# Shaping a nanobody against a Rickettsia felis protein

The target was the integrase DNA-binding domain-containing protein from Rickettsia felis, or possibly one domain of it: MRKQPLYFNFTKNNLLKIEPPREKRTLYKDTKEKGLVLIVSYGGSKTFYLAQMVKDEYKRIKLGRFPDLPVEEARLMSTPVEK

The starting nanobody, numbered sequentially along its chain, was: QVQLAETGGGLVQPGGARTLSCAASESSFPIPIMGWYRQAPGKPRELVAEIFLYGSTDYGDSLKGRFTISRDNAANTVNLQMNNLAPEDTALYYCNAIEVLRRRVRNYWGQGTQVTVSS

Backbone model:
């Protein structure tokens, strides 16, 4: 059994290599874009979320499915506006 | 600011069909997440369907199979095809749109369109 680290650089090739979990969904976090999360279900669906603090609660907003939503687009949705 | 215009509500007989439509205006780009929620009297608002920019969909647990969501990105329009309607589908149906850009999340709701299923 090969396990992908929970934190890694989200590239198309790295995300394609993720195999469906056997029992529980698995949550991965992008090292390049803080707050970008991928949840992989038993069925193998790979869904991007933006995780962020809203009014003192962590919330996740569903962004779309890999590979339909490209990694670069998911990162763009998740990148903070410059201050 | 995005504005949502819902159409297609009204009275329908049991077993009937209806298409709800929602058009988003005052947005210069396709909205990443659009969908429909509904609220029956005395009940909490619940997800009916949502559709993402590139076409993936999710449906409420008890509604899959009878309802189909689709979108037209050029028109910024989302549609909900409802088939085999039953009295328990009677509710105020709300269009929902979520803009996500650069970690800014803006959530928009329509005023709602009533669907009433009765003979």
């Amino acid at each position: 059994m090969r396990k992908q680290p929970l934190y890694f650089n989200f590239t198309k090739n790295n995300l394609l290599k993720i195999e469906p979990p056997r029992e529980k969904r698995t949550l991965y976090k992008d090292t390049k874009e803080k707050g970008l999360v991928l949840i992989v279900s038993y069925g193998g669906s790979k869904t991007f979320y933006l995780a962020q603090m809203v009014k003192d609660e962590y919330k996740r907003i569903k962004l779309g499915r890999f590979p339909d939503l490209p990694v670069e687009e998911a990162r763009l949705m998740s990148t903070p506006v410059e201050k | 600011q995005v504005q949502l215009a819902e159409t297609g509500g009204g009275l329908v007989q049991p077993g009937g069909a209806r298409t709800l439509s929602c058009a988003a205006s005052e947005s210069s780009f396709p909205i990443p997440i659009m969908g429909w929620y509904r609220q029956a009297p005395g009940k909490p608002r619940e997800l009916v369907a949502e559709i993402f920019l590139y076409g993936s969909t999710d449906y409420g647990d008890s509604l899959k199979g009878r309802f189909t969501i689709s979108r037209d990105n050029a028109a910024n329009t989302v549609n909900l095809q409802m088939n085999n309607l039953a009295p328990e589908d009677t509710a105020l149906y709300y269009c929902n749109a979520i803009e996500v850009l650069r970690r800014r999340v803006r959530n928009y709701w329509g005023q709602g369109t009533q669907v009433t299923v009765s003979s």

All structures and binding effects described here were predicted by computation, not measured in a laboratory.

## The binder's three loops

The first mutant combined P32N+I98V+R104Y, and it was predicted to leave binding about the same. The starting design had no reliable placement on the target, so there were no old contacts to compare. In the mutant, N32 in CDR1 lay against target M77. In CDR3, Y104 met target V81, while V98 made no lasting contact. The swaps were not kept.

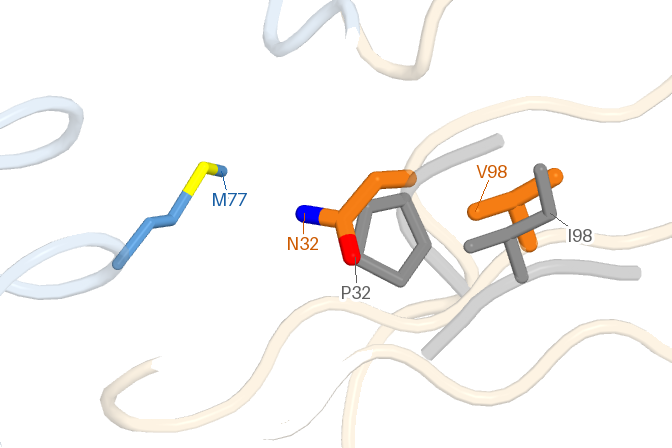
P32N and I98V are shown with target M77, with old side chains in gray, new ones in orange and the target in blue. Dashes in these pictures mark polar contacts in a single prediction; the text counts only contacts that most of the models share.

Next came I33L+S56N+L101F, one swap in each loop, which was predicted to improve binding. The nanobody now took up a defined position. Its L33 rested on target K62, and N56 in CDR2 lay against target R65 and hydrogen-bonded to D68. Binder F101 only grazed target M77 and V81. No single swap could take the credit, and all three went forward as the best design so far.

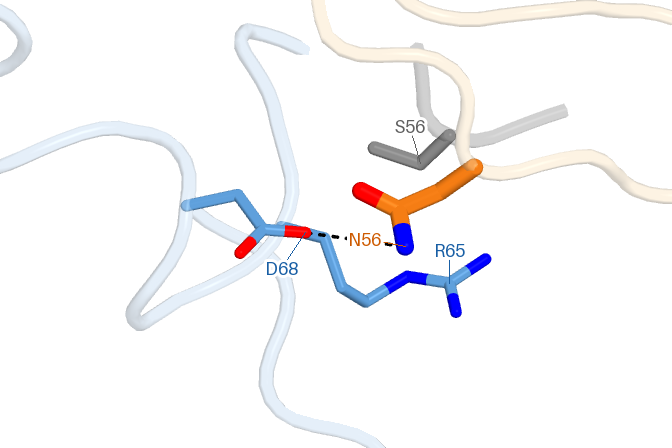
S56N is shown with target R65 and D68.

## CDR2 and the target's strand

F52Y, on its own, was computed to be strongly unfavorable. The binder's F52, in CDR2, had lain across K62, L63 and G64 of a target strand, and with tyrosine the complex could no longer be modelled with confidence. Tyrosine adds only a hydroxyl, so the likely reading was that this spot offered that group either no room or no hydrogen-bond partner. Phenylalanine stayed.

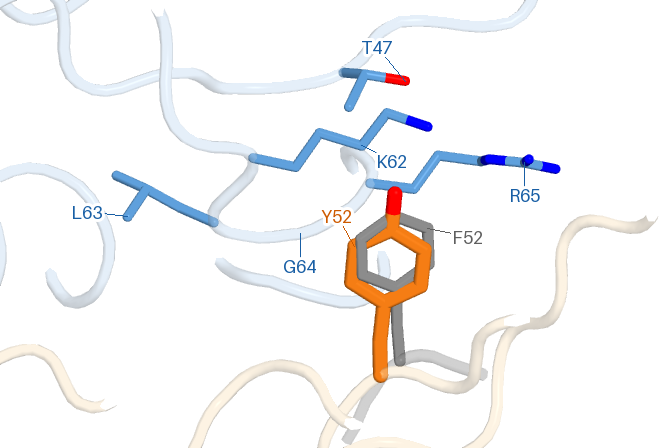
F52Y is shown with target T47, K62, L63, G64 and R65.

The pair N56V+R103N was predicted to impair binding severely, and it was dropped. No dependable arrangement remained. Valine could not supply the side-chain hydrogen bond from binder N56 to target D68. In CDR3, R103 had hydrogen-bonded to the backbone of target K34, A51 and S78 and nestled against L50 and S78 through P80, while its own backbone bonded to target Q52 and M77. Asparagine was probably too short to span that site, although either swap could have done the damage.

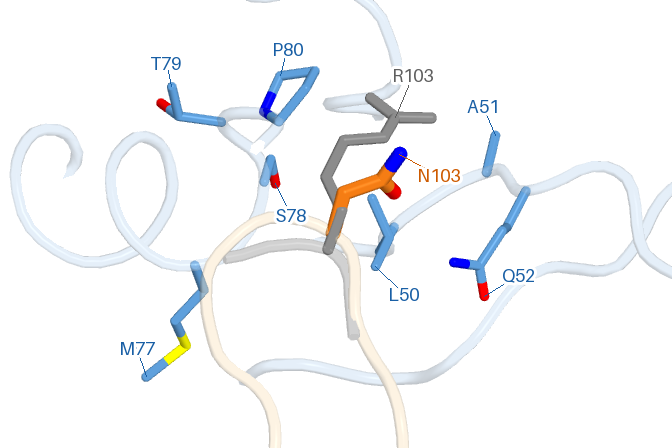
R103N is shown with target L50 through Q52 and M77 through P80.

## Around the target's helix and neighboring loops

The single swap F101Y was computed to be favorable, and it became part of the best design so far. Both the old and new rings in CDR3 merely brushed target M77 and V81, so the contacts did not explain the gain. Perhaps a hydroxyl suited a partly exposed position at the rim. The same chemical change had thus given opposite outcomes at binder positions 52 and 101.

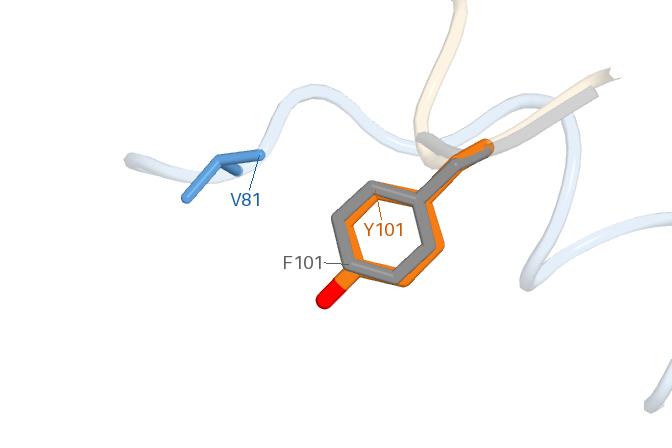
F101Y is shown with target V81.

With L33Y+Y54F+R102L, the prediction was greatly impaired binding, and the mutant, which found no settled position, was set aside. Binder L33 had touched target K62. Y54, in CDR2, had rested against target D68, L69 and E73 and hydrogen-bonded to E73, a bond that phenylalanine's ring cannot make. Binder R102 had stretched along target L76, T79, P80 and V81, bonding to the backbone of T79 and P80 and pairing backbone to backbone with M77. Leucine offers a greasy surface but lacks arginine's polar tip. Lost hydrogen bonds were a plausible cause, as was extra bulk at position 33.

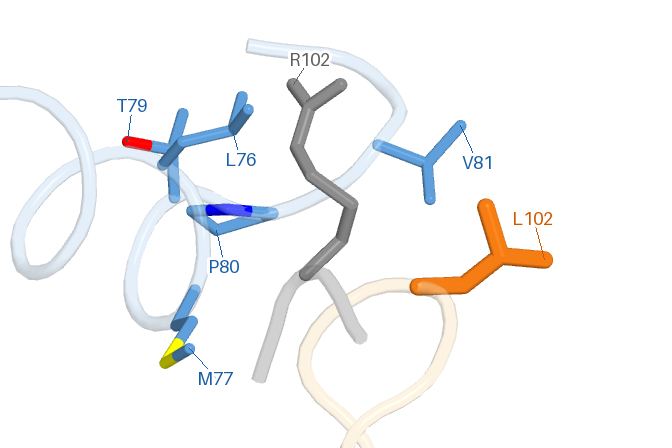
R102L is overlaid on the earlier design's pose, with target L76, M77, T79, P80 and V81.

P32Y+Y54I was computed to be highly unfavorable and was not kept. The binder's compact P32 had fitted against target L63 and M77, where a tyrosine may have been too large. Isoleucine at 54 removed both the ring that met target D68 and L69 and the hydroxyl suited to E73. The mutant had no trustworthy placement, and the two effects could not be separated.

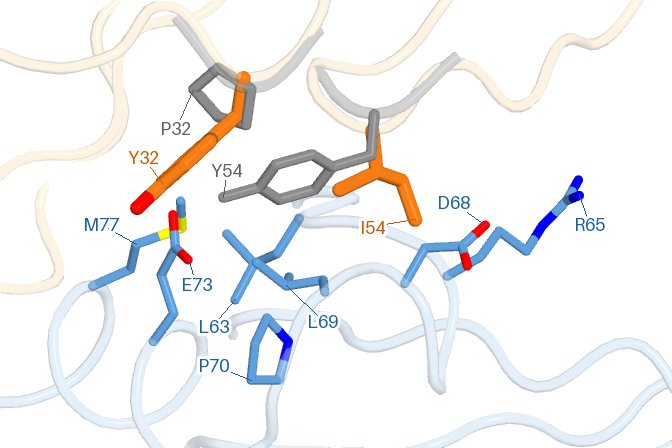
Y54I and P32Y are overlaid on the earlier design's pose, with target residues including L63, D68, L69, E73 and M77.

Then came Y101G, which was predicted to impair binding sharply. Binder Y101 had only skimmed target M77 and V81, yet without it the nanobody's position became uncertain. Such light contacts hardly accounted for so large a loss. Glycine makes a backbone more flexible, so one inference was that a substantial side chain here helped hold CDR3 in shape for R102 and R103 next door. Tyrosine stayed.

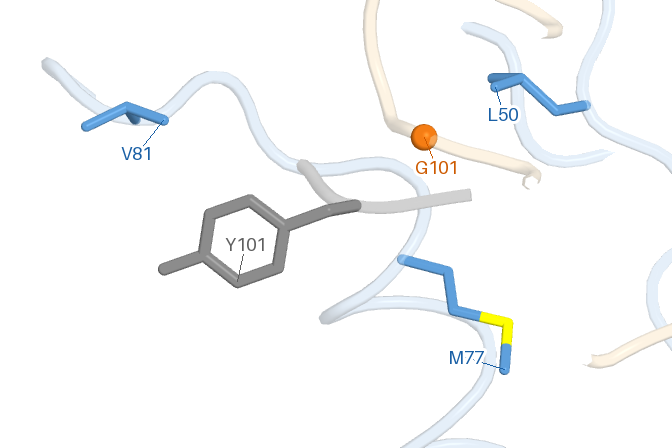
Y101G is overlaid on the earlier design's pose, with target L50, M77 and V81.

The combination F52Y+Y54R+R102G was computed to be very unfavorable and was discarded. It altered the binder's ring on target K62 through R65, replaced the tyrosine bonded to target E73, and removed the arginine lying along target T79 through V81. No convincing complex emerged. Since F52Y alone had been enough for that, this mutant said little about the other swaps.

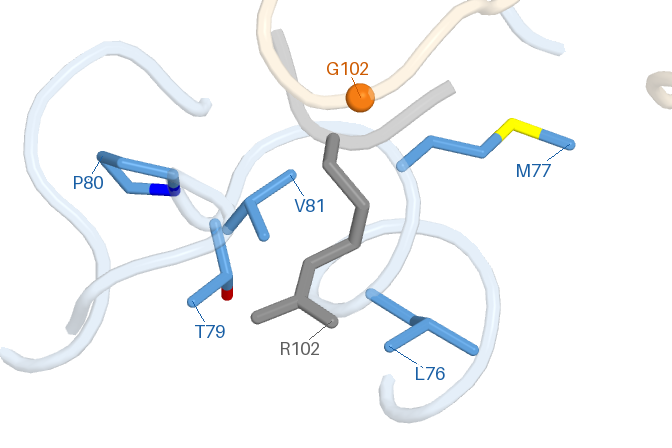
R102G is overlaid on the earlier design's pose, with target L76, M77, T79, P80 and V81.

## The charged patch at target K62, R65 and D68

N56S, a return to the starting residue, was predicted to improve binding and joined the best design so far. Like asparagine, serine sat against target R65 and hydrogen-bonded to D68, so the contacts gave no clear reason. A smaller polar group may simply have fitted more easily. The result also suggested that the earlier gain from I33L+S56N+L101F had not depended on asparagine.

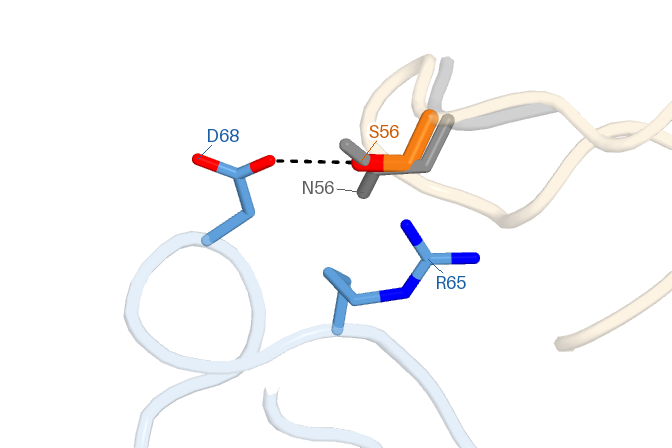
N56S is shown with target R65 and D68.

For E50Y+S56R+V100M, the computed effect was strongly unfavorable, and the swaps were left behind. Binder E50, in CDR2, had formed a salt bridge with target K62, which neutral tyrosine could not preserve. Arginine at 56 would have brought a long, positive side chain beside target R65, and methionine lengthened the binder's V100, which had touched target L63. Any of these might have explained why the mutant could not be placed reliably.

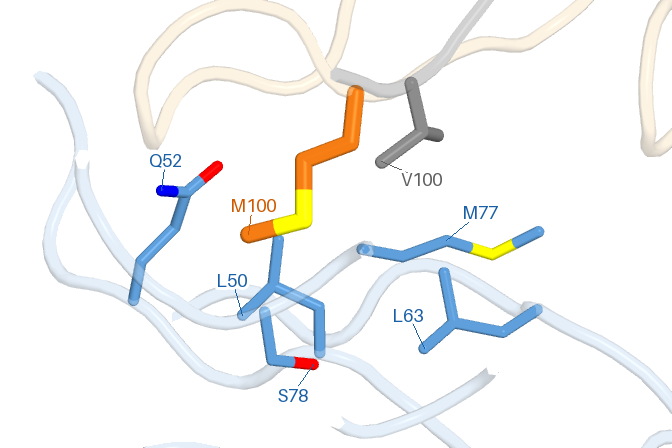
V100M is overlaid on the earlier design's pose, with target L50, Q52, L63, M77 and S78.

## The surface from target L63 to V81

F52Y+Y54H was predicted to impair binding greatly and went no further. The binder's rings had covered target K62 through G64 and D68, L69 and E73, and afterward no clear binding mode remained. Histidine may have been too short to reach E73 as tyrosine had, but the presence of F52Y prevented a separate verdict on it.

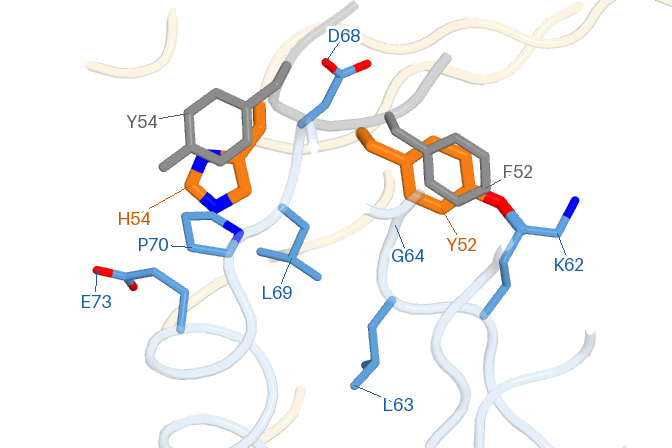
Y54H and F52Y are shown with target K62 through G64, D68 through P70, and E73.

P32N+R104Y was computed to be favorable, giving a new best design so far. Binder P32 had leaned on target L63, whereas N32 hydrogen-bonded to that residue's backbone and rested against M77. Position 104 made no persistent contact before or after. Elsewhere, binder Y54 gained contact with target P70, and the backbone of binder T57 bonded to target R65. In exchange, the binder's L33 and V100 left target K62 and L63, respectively, and its S56 lost the bond to target D68.

Asparagine can donate a hydrogen bond where proline cannot, which made it an appealing explanation, but neither swap was tested alone. Both had appeared with I98V in the first mutant to no benefit, so their value seemed to depend on the surrounding sequence.

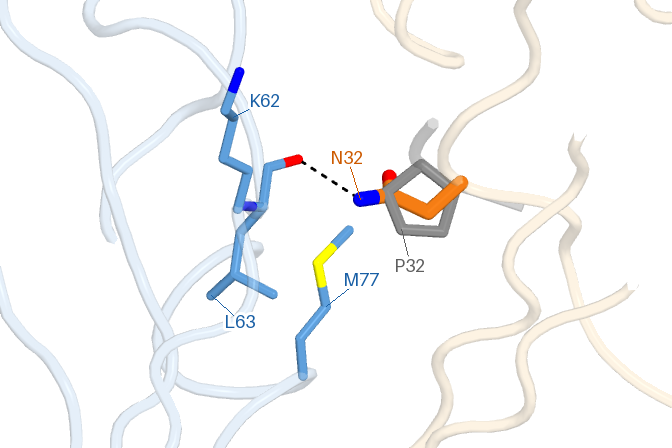
P32N is shown with target K62, L63 and M77.

The mutant F52G+Y54M+V100I was predicted to impair binding heavily and was rejected. Glycine stripped away the ring on the target's strand, methionine gave up the hydroxyl directed at target E73, and isoleucine enlarged binder V100, which by now lay against target M77. The nanobody lost its defined position, plausibly through the loss of both aromatic surfaces.

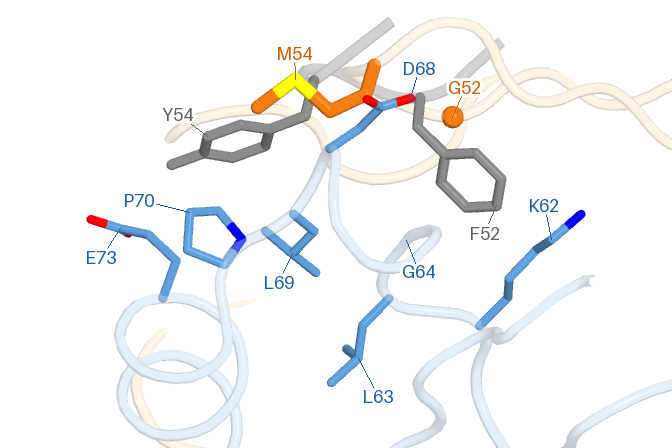
Y54M and F52G are shown with target K62 through G64, D68 through P70, and E73.

Y54S+S56V was computed to be highly unfavorable and was not carried forward. Here the complex could still be modelled. Binder S54 hydrogen-bonded to target D68, but lost tyrosine's broad contact with D68 through P70 and its bond to E73. Binder V56 sat against target R65 and D68. Hydrogen bonds from binder T57 to target R65 and from binder R103 to the backbone of target A51 also disappeared. A new polar contact apparently could not replace a well-seated ring, though valine may have shared the blame.

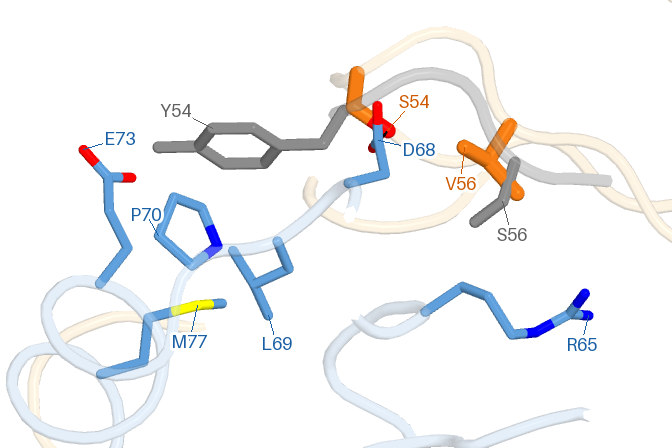
Y54S and S56V are shown with target R65, D68, L69, P70, E73 and M77.

With Y54R+R102G, binding was predicted to be severely impaired, and the best design so far stood. Binder R54 reached the backbone of target D68 and touched L69, but did not engage E73 despite its opposite charge. Binder G102 kept only glancing contact with target L76, M77, T79 and V81, and none of arginine's hydrogen bonds. The binder's T57 and R103 again lost their bonds to target R65 and A51. New contacts from binder N32 and L33 to target K62, and from binder Y101 to target V81, evidently did not compensate.

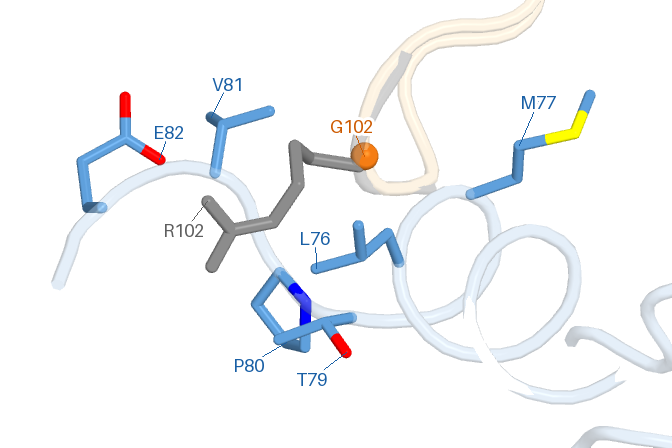
R102G is shown with target L76, M77 and T79 through E82.

## The whole interface

The best design overall carried P32N+I33L+L101Y+R104Y relative to the start: QVQLAETGGGLVQPGGARTLSCAASESSFPINLMGWYRQAPGKPRELVAEIFLYGSTDYGDSLKGRFTISRDNAANTVNLQMNNLAPEDTALYYCNAIEVYRRYVRNYWGQGTQVTVSS

It was predicted to bind far better than the starting nanobody, although its modelled interface was only moderately confident.

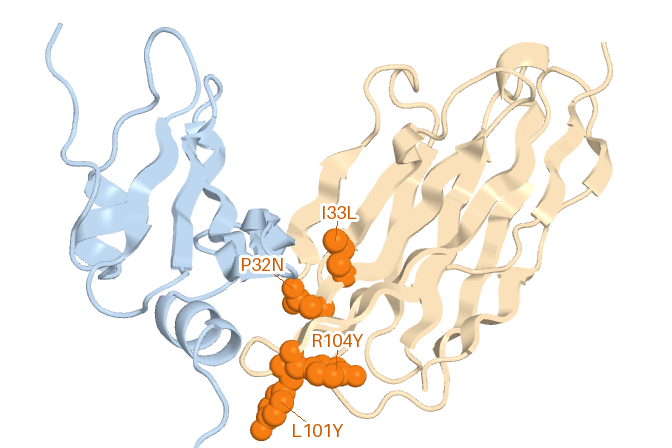
The whole final complex is shown with the target in pale blue, the binder in pale orange and side chains that differ from the start as orange spheres.

So what did this target want from a binder? In CDR2, the predictions favored phenylalanine at 52 on the target's strand, tyrosine at 54 covering target D68 through P70 and bonding to E73, and a small, polar serine at 56. The binder's acidic E50 and D58 formed salt bridges with target K62, and D58 also with R65, though D58 was never varied. In CDR3, the predictions favored long arginines at 102 and 103, which lay along the target and bonded to its backbone, with tyrosine beside them at 101. Binder V100 and V105 supplied compact nonpolar contacts to target M77 and I61. The binder's N32, L33 and Y104 were favored only as parts of combinations.

The clearest things to avoid, each isolated by a single swap, were tyrosine at 52 and glycine at 101. The predictions also went against every mutant that replaced E50, Y54, V100, R102 or R103, though those swaps always came with others.